The target was an aminoacyl carrier protein from Gammaproteobacteria, possibly a single domain of it.

Target sequence: MEEATRIATRLLGHIRSDLLETDESFGLDSDLFAAGLDSMSIMQIILFIEEEFSVKLPDNMITRATFCTARHIAEAIRENRG

Starting nanobody, numbered sequentially along the chain: QVQLQESGGGLVQAGGSLRLSCAASGSFSSRAFMTWYRQAPGKQREWVATMLSENATIYASSVEGRFTLSRDNAKNTVYLQMNSLKPEDTAVYYCNLLDRSGSYWGQGTQVTVSS

The predicted pose of the binder on its target:
Amino acid sequence: MEEATRIATRLLGHIRSDLLETDESFGLDSDLFAAGLDSMSIMQIILFIEEEFSVKLPDNMITRATFCTARHIAEAIRENRG
Amino acid sequence: QVQLQESGGGLVQAGGSLRLSCAASGSFSSRAFMTWYRQAPGKQREWVATMLSENATIYASSVEGRFTLSRDNAKNTVYLQMNSLKPEDTAVYYCNLLDRSGSYWGQGTQVTVSS
């Protein structure tokens, strides 16, 4: 399993358990905004990323394109792990 | 304690423009998110746009390309420039500030777009 896929799976688990109501078909490429992602959820995801992965995403990556799916967020995390 | 005051709403013809303001006062983190929501009669509140930082702004797909957020840091004020307005944009627009200590709401400003 790719590192990004492992990150995305961990992130999706947190999102589904704590942040958003989703059905069982909701996966790594599912649209988070359609599922109810809002400013509070985005802040909580950013804080989770900082705690869980020790990554602070740069401002230019905090975009709709990045936050549209768990996979896109995970790719941003992987690119900024250091 | 944070206080938010919206202004700039009004009646405008379809195709017109309005600029909403949300002035924030009080004590809040520099990391605070400022968001516009709107609510039309009989409908659920809808997210419109969020300013996550000076350089990080996210828009709902229904307003992208027509609405623009901007900020005046000296005045702690966020502006929503609304162009190419449609009757579907008719709603009460609410400003929200979210920081680690809590979520704060203004009282709203009415925007009415006539056909």

All structures and binding effects described here were predicted by computation, not measured.

Round 1 applied Leu98→Val, Ser101→Tyr and Gly102→Val to CDR3 of the starting design, and predicted binding was stronger. Val98 kept leucine's packing against the target's helical Met40 and Met43 and added Ser39. Tyr101 reached target Gln44, which the short serine had not, while Val102 only grazed Met40. Binder Tyr37 and Asn96 gained hydrogen bonds to Ser39, and binder Arg100 a backbone hydrogen bond to Gln44. No single edit could be credited, and the combination became the reference.

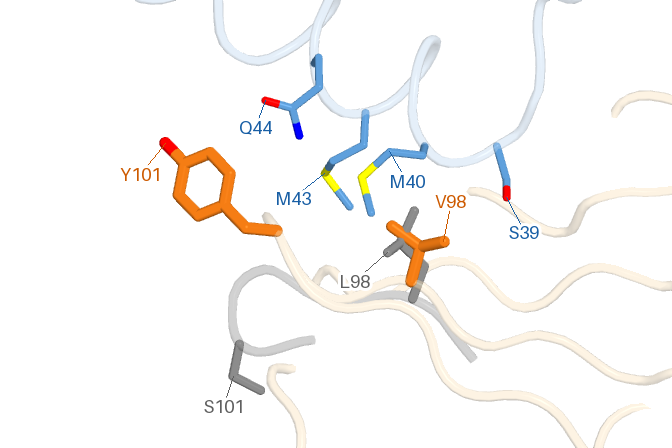
Leu98→Val and Ser101→Tyr beside target Ser39, Met40, Met43 and Gln44, with old side chains gray, new ones orange and target residues blue. Only one of the repeated predictions is pictured each time, with dashes for its possible hydrogen bonds; the description keeps to bonds found in a majority of the models.

In round 2, the CDR2 edits Leu52→Arg and Ile58→Val made predicted affinity far lower. Leu52 had rested against target Ile42 and Ile62, and Ile58 against target Phe33, Thr63 and Arg64. The variant could not be placed reliably on the target. A charge between two isoleucines was a plausible cause, although shortening residue 58 may have contributed. Both edits were dropped.

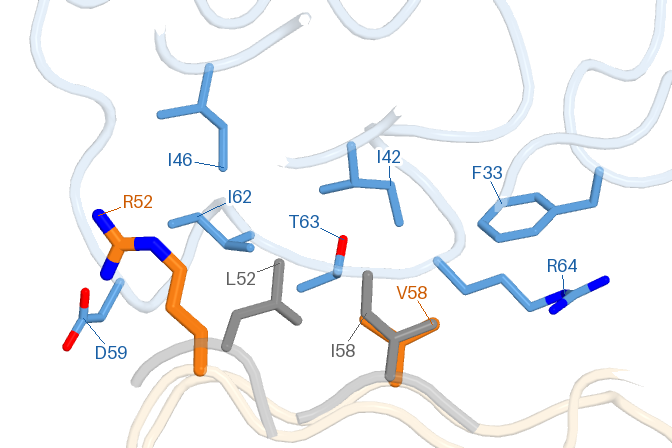
Leu52→Arg and Ile58→Val, laid onto the earlier pose, near target Phe33, Ile42, Ile62 and Thr63.

Round 3 tested Leu52→Val alone, which was predicted to be helpful. Valine kept the contact with target Ile62 but gave up Ile42, and binder Val98 stopped packing against target Ser39. These losses did not explain the gain; a compact hydrophobic side chain may simply have fitted more easily. Val52 entered the reference.

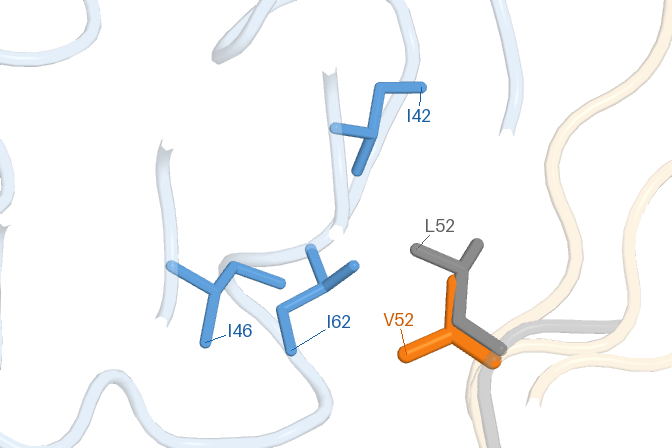
Leu52→Val near target Ile42, Ile46 and Ile62.

Round 4 combined Phe33→Ile, Thr50→His, Ala56→Asn and Val98→Leu and was predicted to bind much worse. In the reference, Phe33 of CDR1 covered target Ile42, Met43 and Ile46, Thr50 brushed Ser39, Ala56 met Asp59 and Ile62, and Val98 lay against Met40 and Met43. No dependable binding mode emerged, leaving the responsible edit unknown, and the variant was discarded.

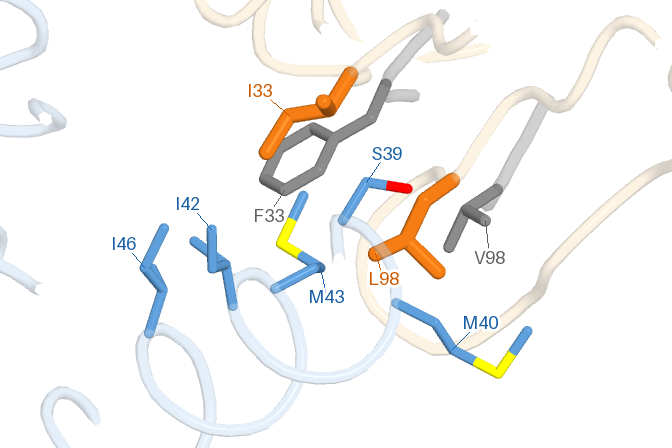
Val98→Leu and Phe33→Ile near target Met40, Ile42, Met43 and Ile46.

With Ile58→Tyr, Asn96→Gly and Tyr101→Phe in round 5, predicted binding was much weaker. Ile58 had fitted against target Phe33, Ile62, Thr63 and Arg64, Asn96 had lightly touched Ser39, and Tyr101 had leaned on Gln44. The variant's orientation was uncertain. Crowding at 58 or a looser CDR3 with glycine could have been responsible, and none of the edits was kept.

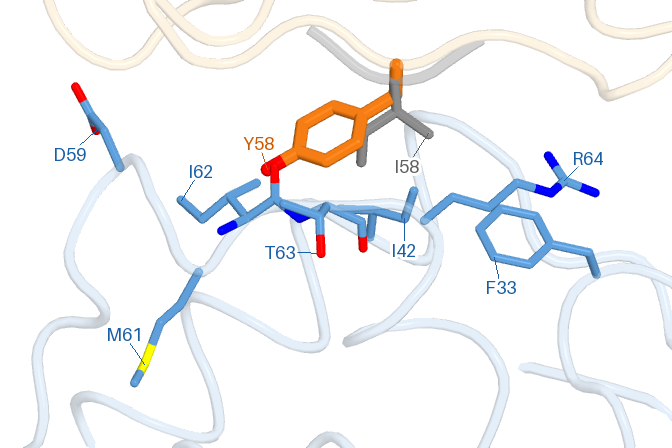
Ile58→Tyr, laid onto the earlier pose, near target Phe33, Ile62, Thr63 and Arg64.

The round 6 edits, Phe33→Leu, Arg100→Gly and Val102→Thr, were together predicted to be harmless. Leu33 still covered target Ile42 and Met43 but fell short of Ile46. Gly100 preserved the hydrogen bond to target Gln44, which used the binder's backbone and needed no side chain. Thr102, like valine, only skimmed target Met40. Without a gain, the reference stood.

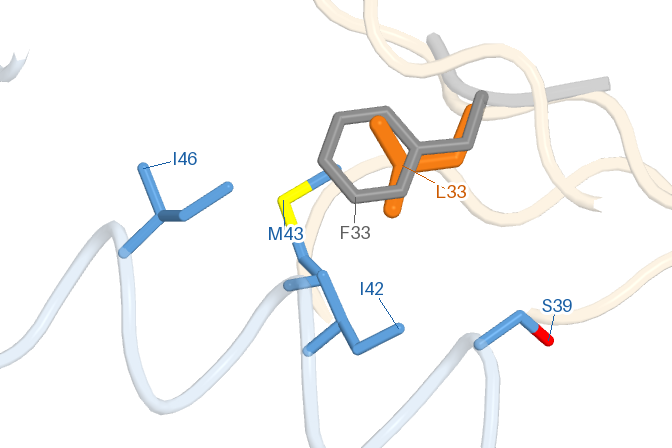
Phe33→Leu near target Ile42, Met43 and Ile46.

Round 7 paired Ala56→Ser with Arg100→Trp, and predicted affinity was about the same. Serine's hydroxyl replaced alanine's packing with hydrogen bonds to the backbone of target Asp59 and Ile62. Trp100 lay against target Leu47 but lacked the backbone bond to Gln44. The exchanges appeared to balance, even with a new hydrogen bond from binder Thr35 to target Ser39, and were not adopted.

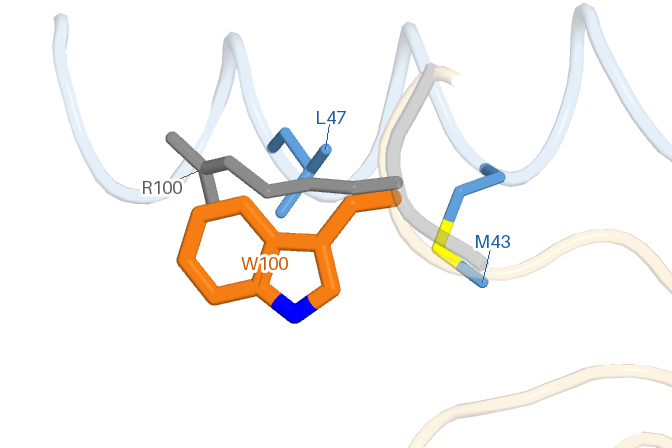
Arg100→Trp near target Met43 and Leu47.

In round 8, Phe33→Arg, Ala56→Ser and Val102→Tyr were predicted to be highly damaging. No convincing complex was obtained, and the reference was retained. Ser56 had been accommodated in round 7, and Val102 hardly met the target. Suspicion therefore fell mainly on Arg33, which brought a charge to the hydrophobic patch of target Ile42, Met43 and Ile46, though bulk at 102 was not excluded.

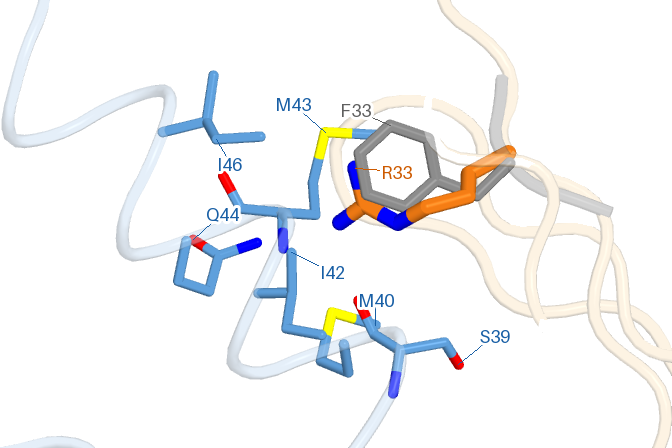
Phe33→Arg, laid onto the earlier pose, near target Ile42, Met43 and Ile46.

Round 9 introduced Ala32→Met, Val52→Phe, Ala56→His and Ile58→Trp, and the design was predicted to bind worse. Met32 remained marginal, while Phe52 added target Ile42 to Ile62. His56 shifted from target Asp59 and Ile62 to Asn60 and Thr63, and Trp58 lost Ile62 and Thr63. Binder Arg31 gained a salt bridge to target Asp59, but binder Tyr37 lost both hydrogen bonds to target Ser39. The bulkier CDR2 had probably displaced the nanobody, and the edits were rejected.

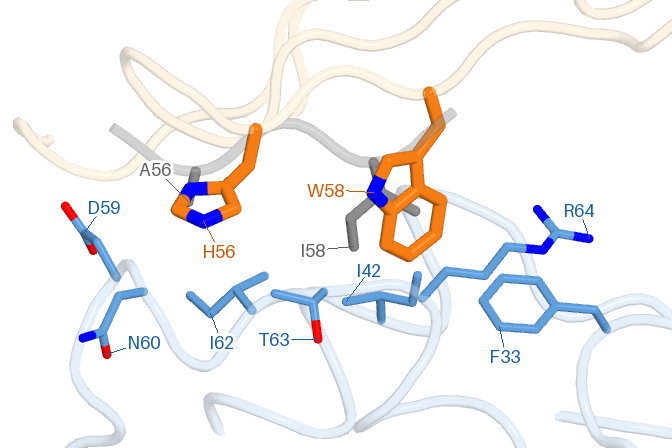
Ile58→Trp and Ala56→His near target Phe33, Asn60, Ile62, Thr63 and Arg64.

Phe33→Leu on its own, in round 10, was predicted to be tolerated. Leucine again held target Ile42 and Met43 without Ile46, while binder Ile58 picked up target Phe67 and binder Val98 regained target Ser39. An aromatic ring thus seemed dispensable at 33, but leucine offered no advantage and the reference kept phenylalanine.

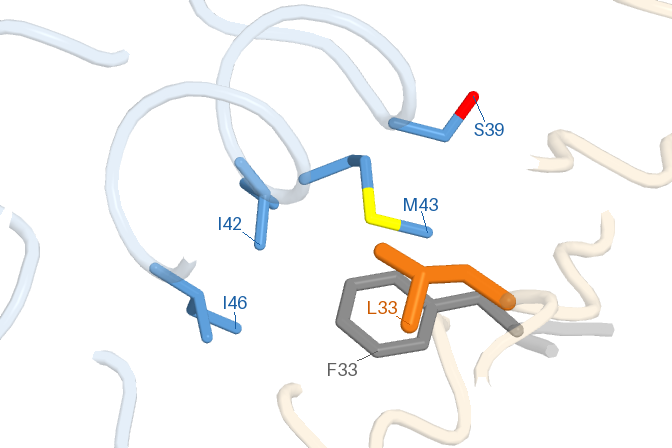
Phe33→Leu beside target Ser39, Ile42, Met43 and Ile46.

For Ser53→Pro with Val98→Thr in round 11, predicted affinity was far lower. Proline could not supply serine's hydrogen bond to target Asp59, and binder Glu54 came close to that same negative charge. Thr98 still touched target Met40 and Met43, but brought a hydroxyl to a nonpolar surface. Binder Tyr37 also lost its bond to the backbone of target Ser39. Either edit could have been costly, and neither was retained.

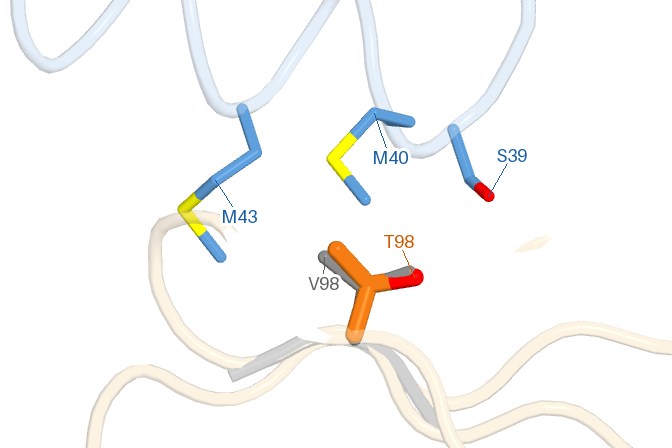
Val98→Thr near target Ser39, Met40 and Met43.

Round 12 joined Val52→Met, Ser53→His and Val98→Thr, and predicted binding was much weaker. Met52 kept target Ile62 and Thr98 kept both methionines, but His53 made only glancing contact with target Asp59 in place of a hydrogen bond. Binder Ala56 also left target Ile62. As in round 11, loss of Ser53 coincided with Thr98, so their effects could not be separated. The reference was unchanged.

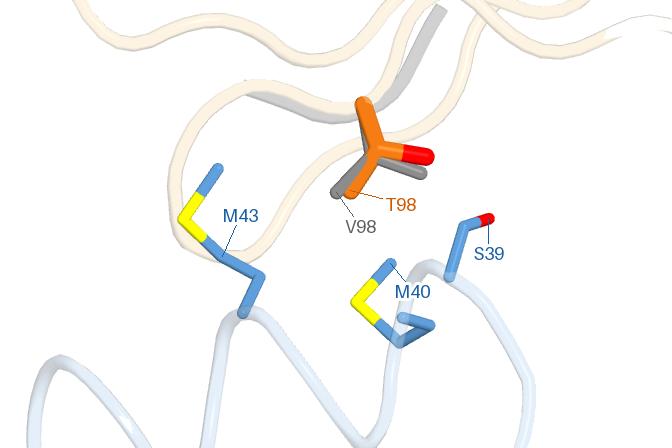
Val98→Thr beside target Met40 and Met43.

In round 13, Ala56→Thr and Thr57→Gln in CDR2 were predicted to be advantageous. Thr56 stayed against target Asp59 but left Ile62, and residue 57 had no lasting contact before or after. Binder Tyr101 gained target Leu47, whereas binder Ser53 exchanged its hydrogen bond to Asp59 for packing and binder Arg100 lost its bond to target Gln44. The contacts gave no clear reason for the improvement. Both edits passed into the reference.

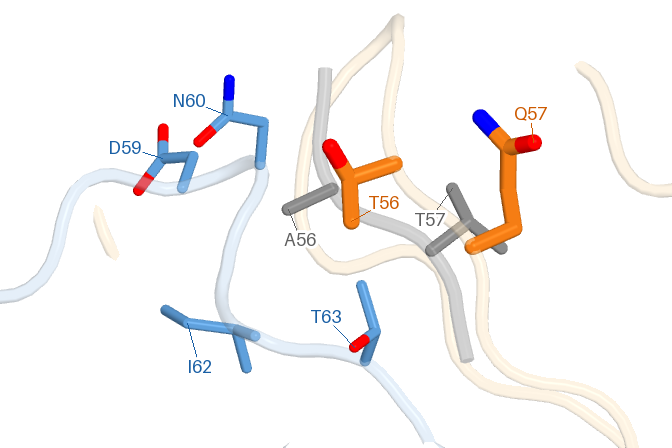
Ala56→Thr and Thr57→Gln near target Asp59, Asn60, Ile62 and Thr63.

Round 14 brought together Arg31→Lys, Phe33→Met, Ile58→Val and Arg100→Ile, a set predicted to be very harmful. In the reference, Arg31 of CDR1 formed a salt bridge with target Glu50, despite the like charge of Lys56 nearby. Binder Phe33 covered target Ser39, Ile42, Met43 and Ile46, Ile58 met Ile62 and Thr63, and Arg100 met Leu47. Although the edits were mostly conservative, no trustworthy placement was found, and they were set aside.

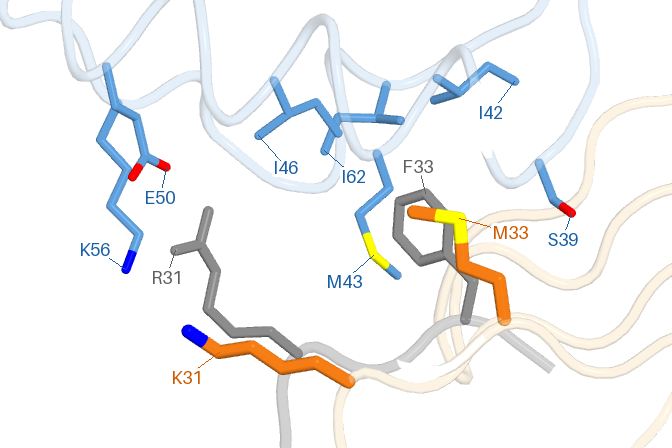
Phe33→Met and Arg31→Lys near target Ile42, Met43, Ile46, Glu50 and Lys56.

The round 15 variant, carrying Arg31→Gly, Ala32→Val, Phe33→Ile and Ile58→Leu, was predicted to bind far worse. Glycine removed the salt bridge to target Glu50, and Val32 remained peripheral. Ile33 retained only target Ile42 and Met43, while Leu58 traded Ile62 for Arg64. Leucine at 33 had made the same two contacts without penalty, so the missing salt bridge was a plausible cause, though isoleucine's different branching could also have mattered. The edits were dropped.

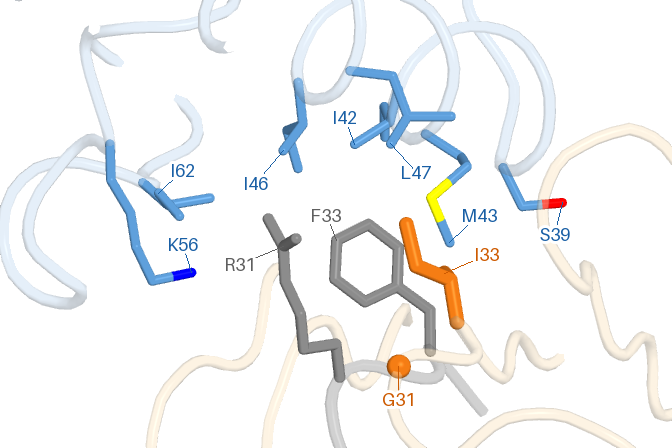
Phe33→Ile and Arg31→Gly near target Ile42, Met43, Ile46 and Lys56.

After Phe33→Leu, Glu54→Pro and Arg100→Gly in round 16, predicted binding was essentially unchanged. Leu33 once more held target Ile42 and Met43, and residue 54 stayed clear of the target. Gly100 reduced the packing on target Leu47 to a light touch, suggesting again that this arginine's side chain contributed little. The reference remained in place.

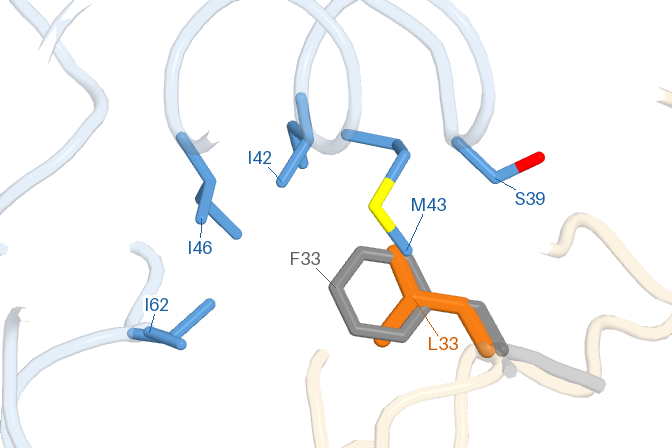
Phe33→Leu near target Ser39, Ile42, Met43 and Ile46.

Round 17 applied Val52→Tyr and Arg100→Leu, giving much lower predicted affinity. Tyrosine extended beyond target Ile62 to Ile46 and Asp59, while binder Phe33 lost Ile46 and binder Ser53 lost Asp59. Leu100 left target Leu47 and only brushed Met40, Met43 and Gln44. Since position 100 had accepted both glycine and tryptophan, the likelier cause was Tyr52 displacing its neighbors. Neither edit was kept.

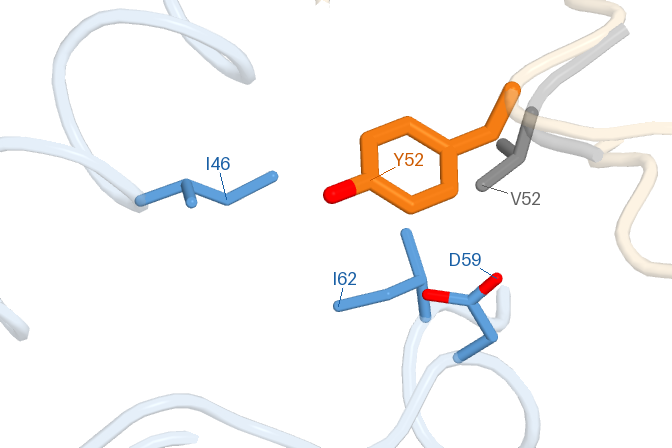
Val52→Tyr near target Ile46, Asp59 and Ile62.

With Phe28→Tyr, Asn55→Glu, Tyr101→Arg and Ser103→Gln, the round 18 design was predicted to bind better. Residues 28 and 55 had no persistent contacts in either form. Arg101 kept tyrosine's packing on target Leu47 and added a hydrogen bond to Gln44 and a salt bridge to Glu51. Gln103 packed against target Met40, which serine had only grazed. Binder Arg100 recovered its backbone bond to target Gln44, while binder Tyr59 lost one to target Arg64. The CDR3 contacts plausibly explained the gain, although no edit was isolated, and all four were adopted.

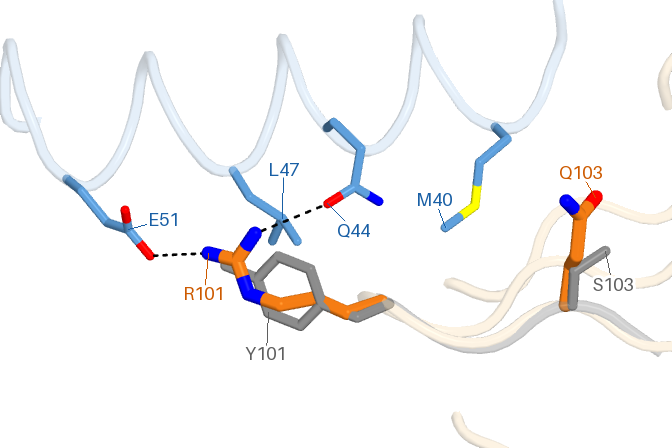
Tyr101→Arg and Ser103→Gln near target Met40, Gln44, Leu47 and Glu51.

This last reference, carrying the edits of rounds 1, 3, 13 and 18, was the best design overall. It was predicted to bind far better than the starting nanobody, with a confidently modelled interface.

Final sequence: QVQLQESGGGLVQAGGSLRLSCAASGSYSSRAFMTWYRQAPGKQREWVATMVSEETQIYASSVEGRFTLSRDNAKNTVYLQMNSLKPEDTAVYYCNLVDRRVQYWGQGTQVTVSS

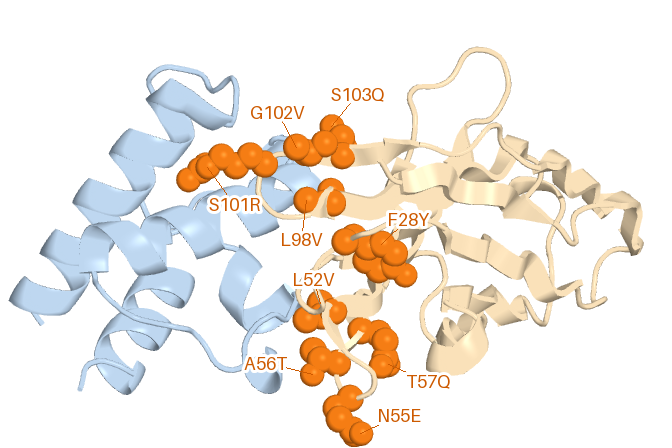
The whole final complex, with the target pale blue, the binder pale orange and side chains that differ from the start as orange spheres.

The predictions favored hydrophobic cover for the target's helical Met40, Ile42, Met43 and Ile46, supplied by phenylalanine or leucine at binder position 33 and valine at 98. Beside this patch, target Ser39 took hydrogen bonds from binder Thr35, Tyr37 and Asn96, while framework Trp47 packed against target Phe33, Leu37, Asp38 and Ile42. Long, positive side chains suited the acidic edge, with binder Arg31 meeting target Glu50 and binder Arg101 meeting Glu51 while also engaging Gln44 and Leu47. Binder Gln103 added packing on target Met40. Around target Asp59, Ile62 and Thr63, the predictions favored a compact CDR2, with Val52, Ser53, a small residue at 56 and Ile58. Binder position 100 was comparatively permissive.

The predictions disfavored designs with arginine at binder position 33 or 52, long or aromatic side chains at 52, threonine at 98, or replacements of Arg31, Ser53 or Ile58. These cautions came from combined edits, so each remained an inference. The only single edit that raised predicted affinity was the shortening of Leu52 to valine.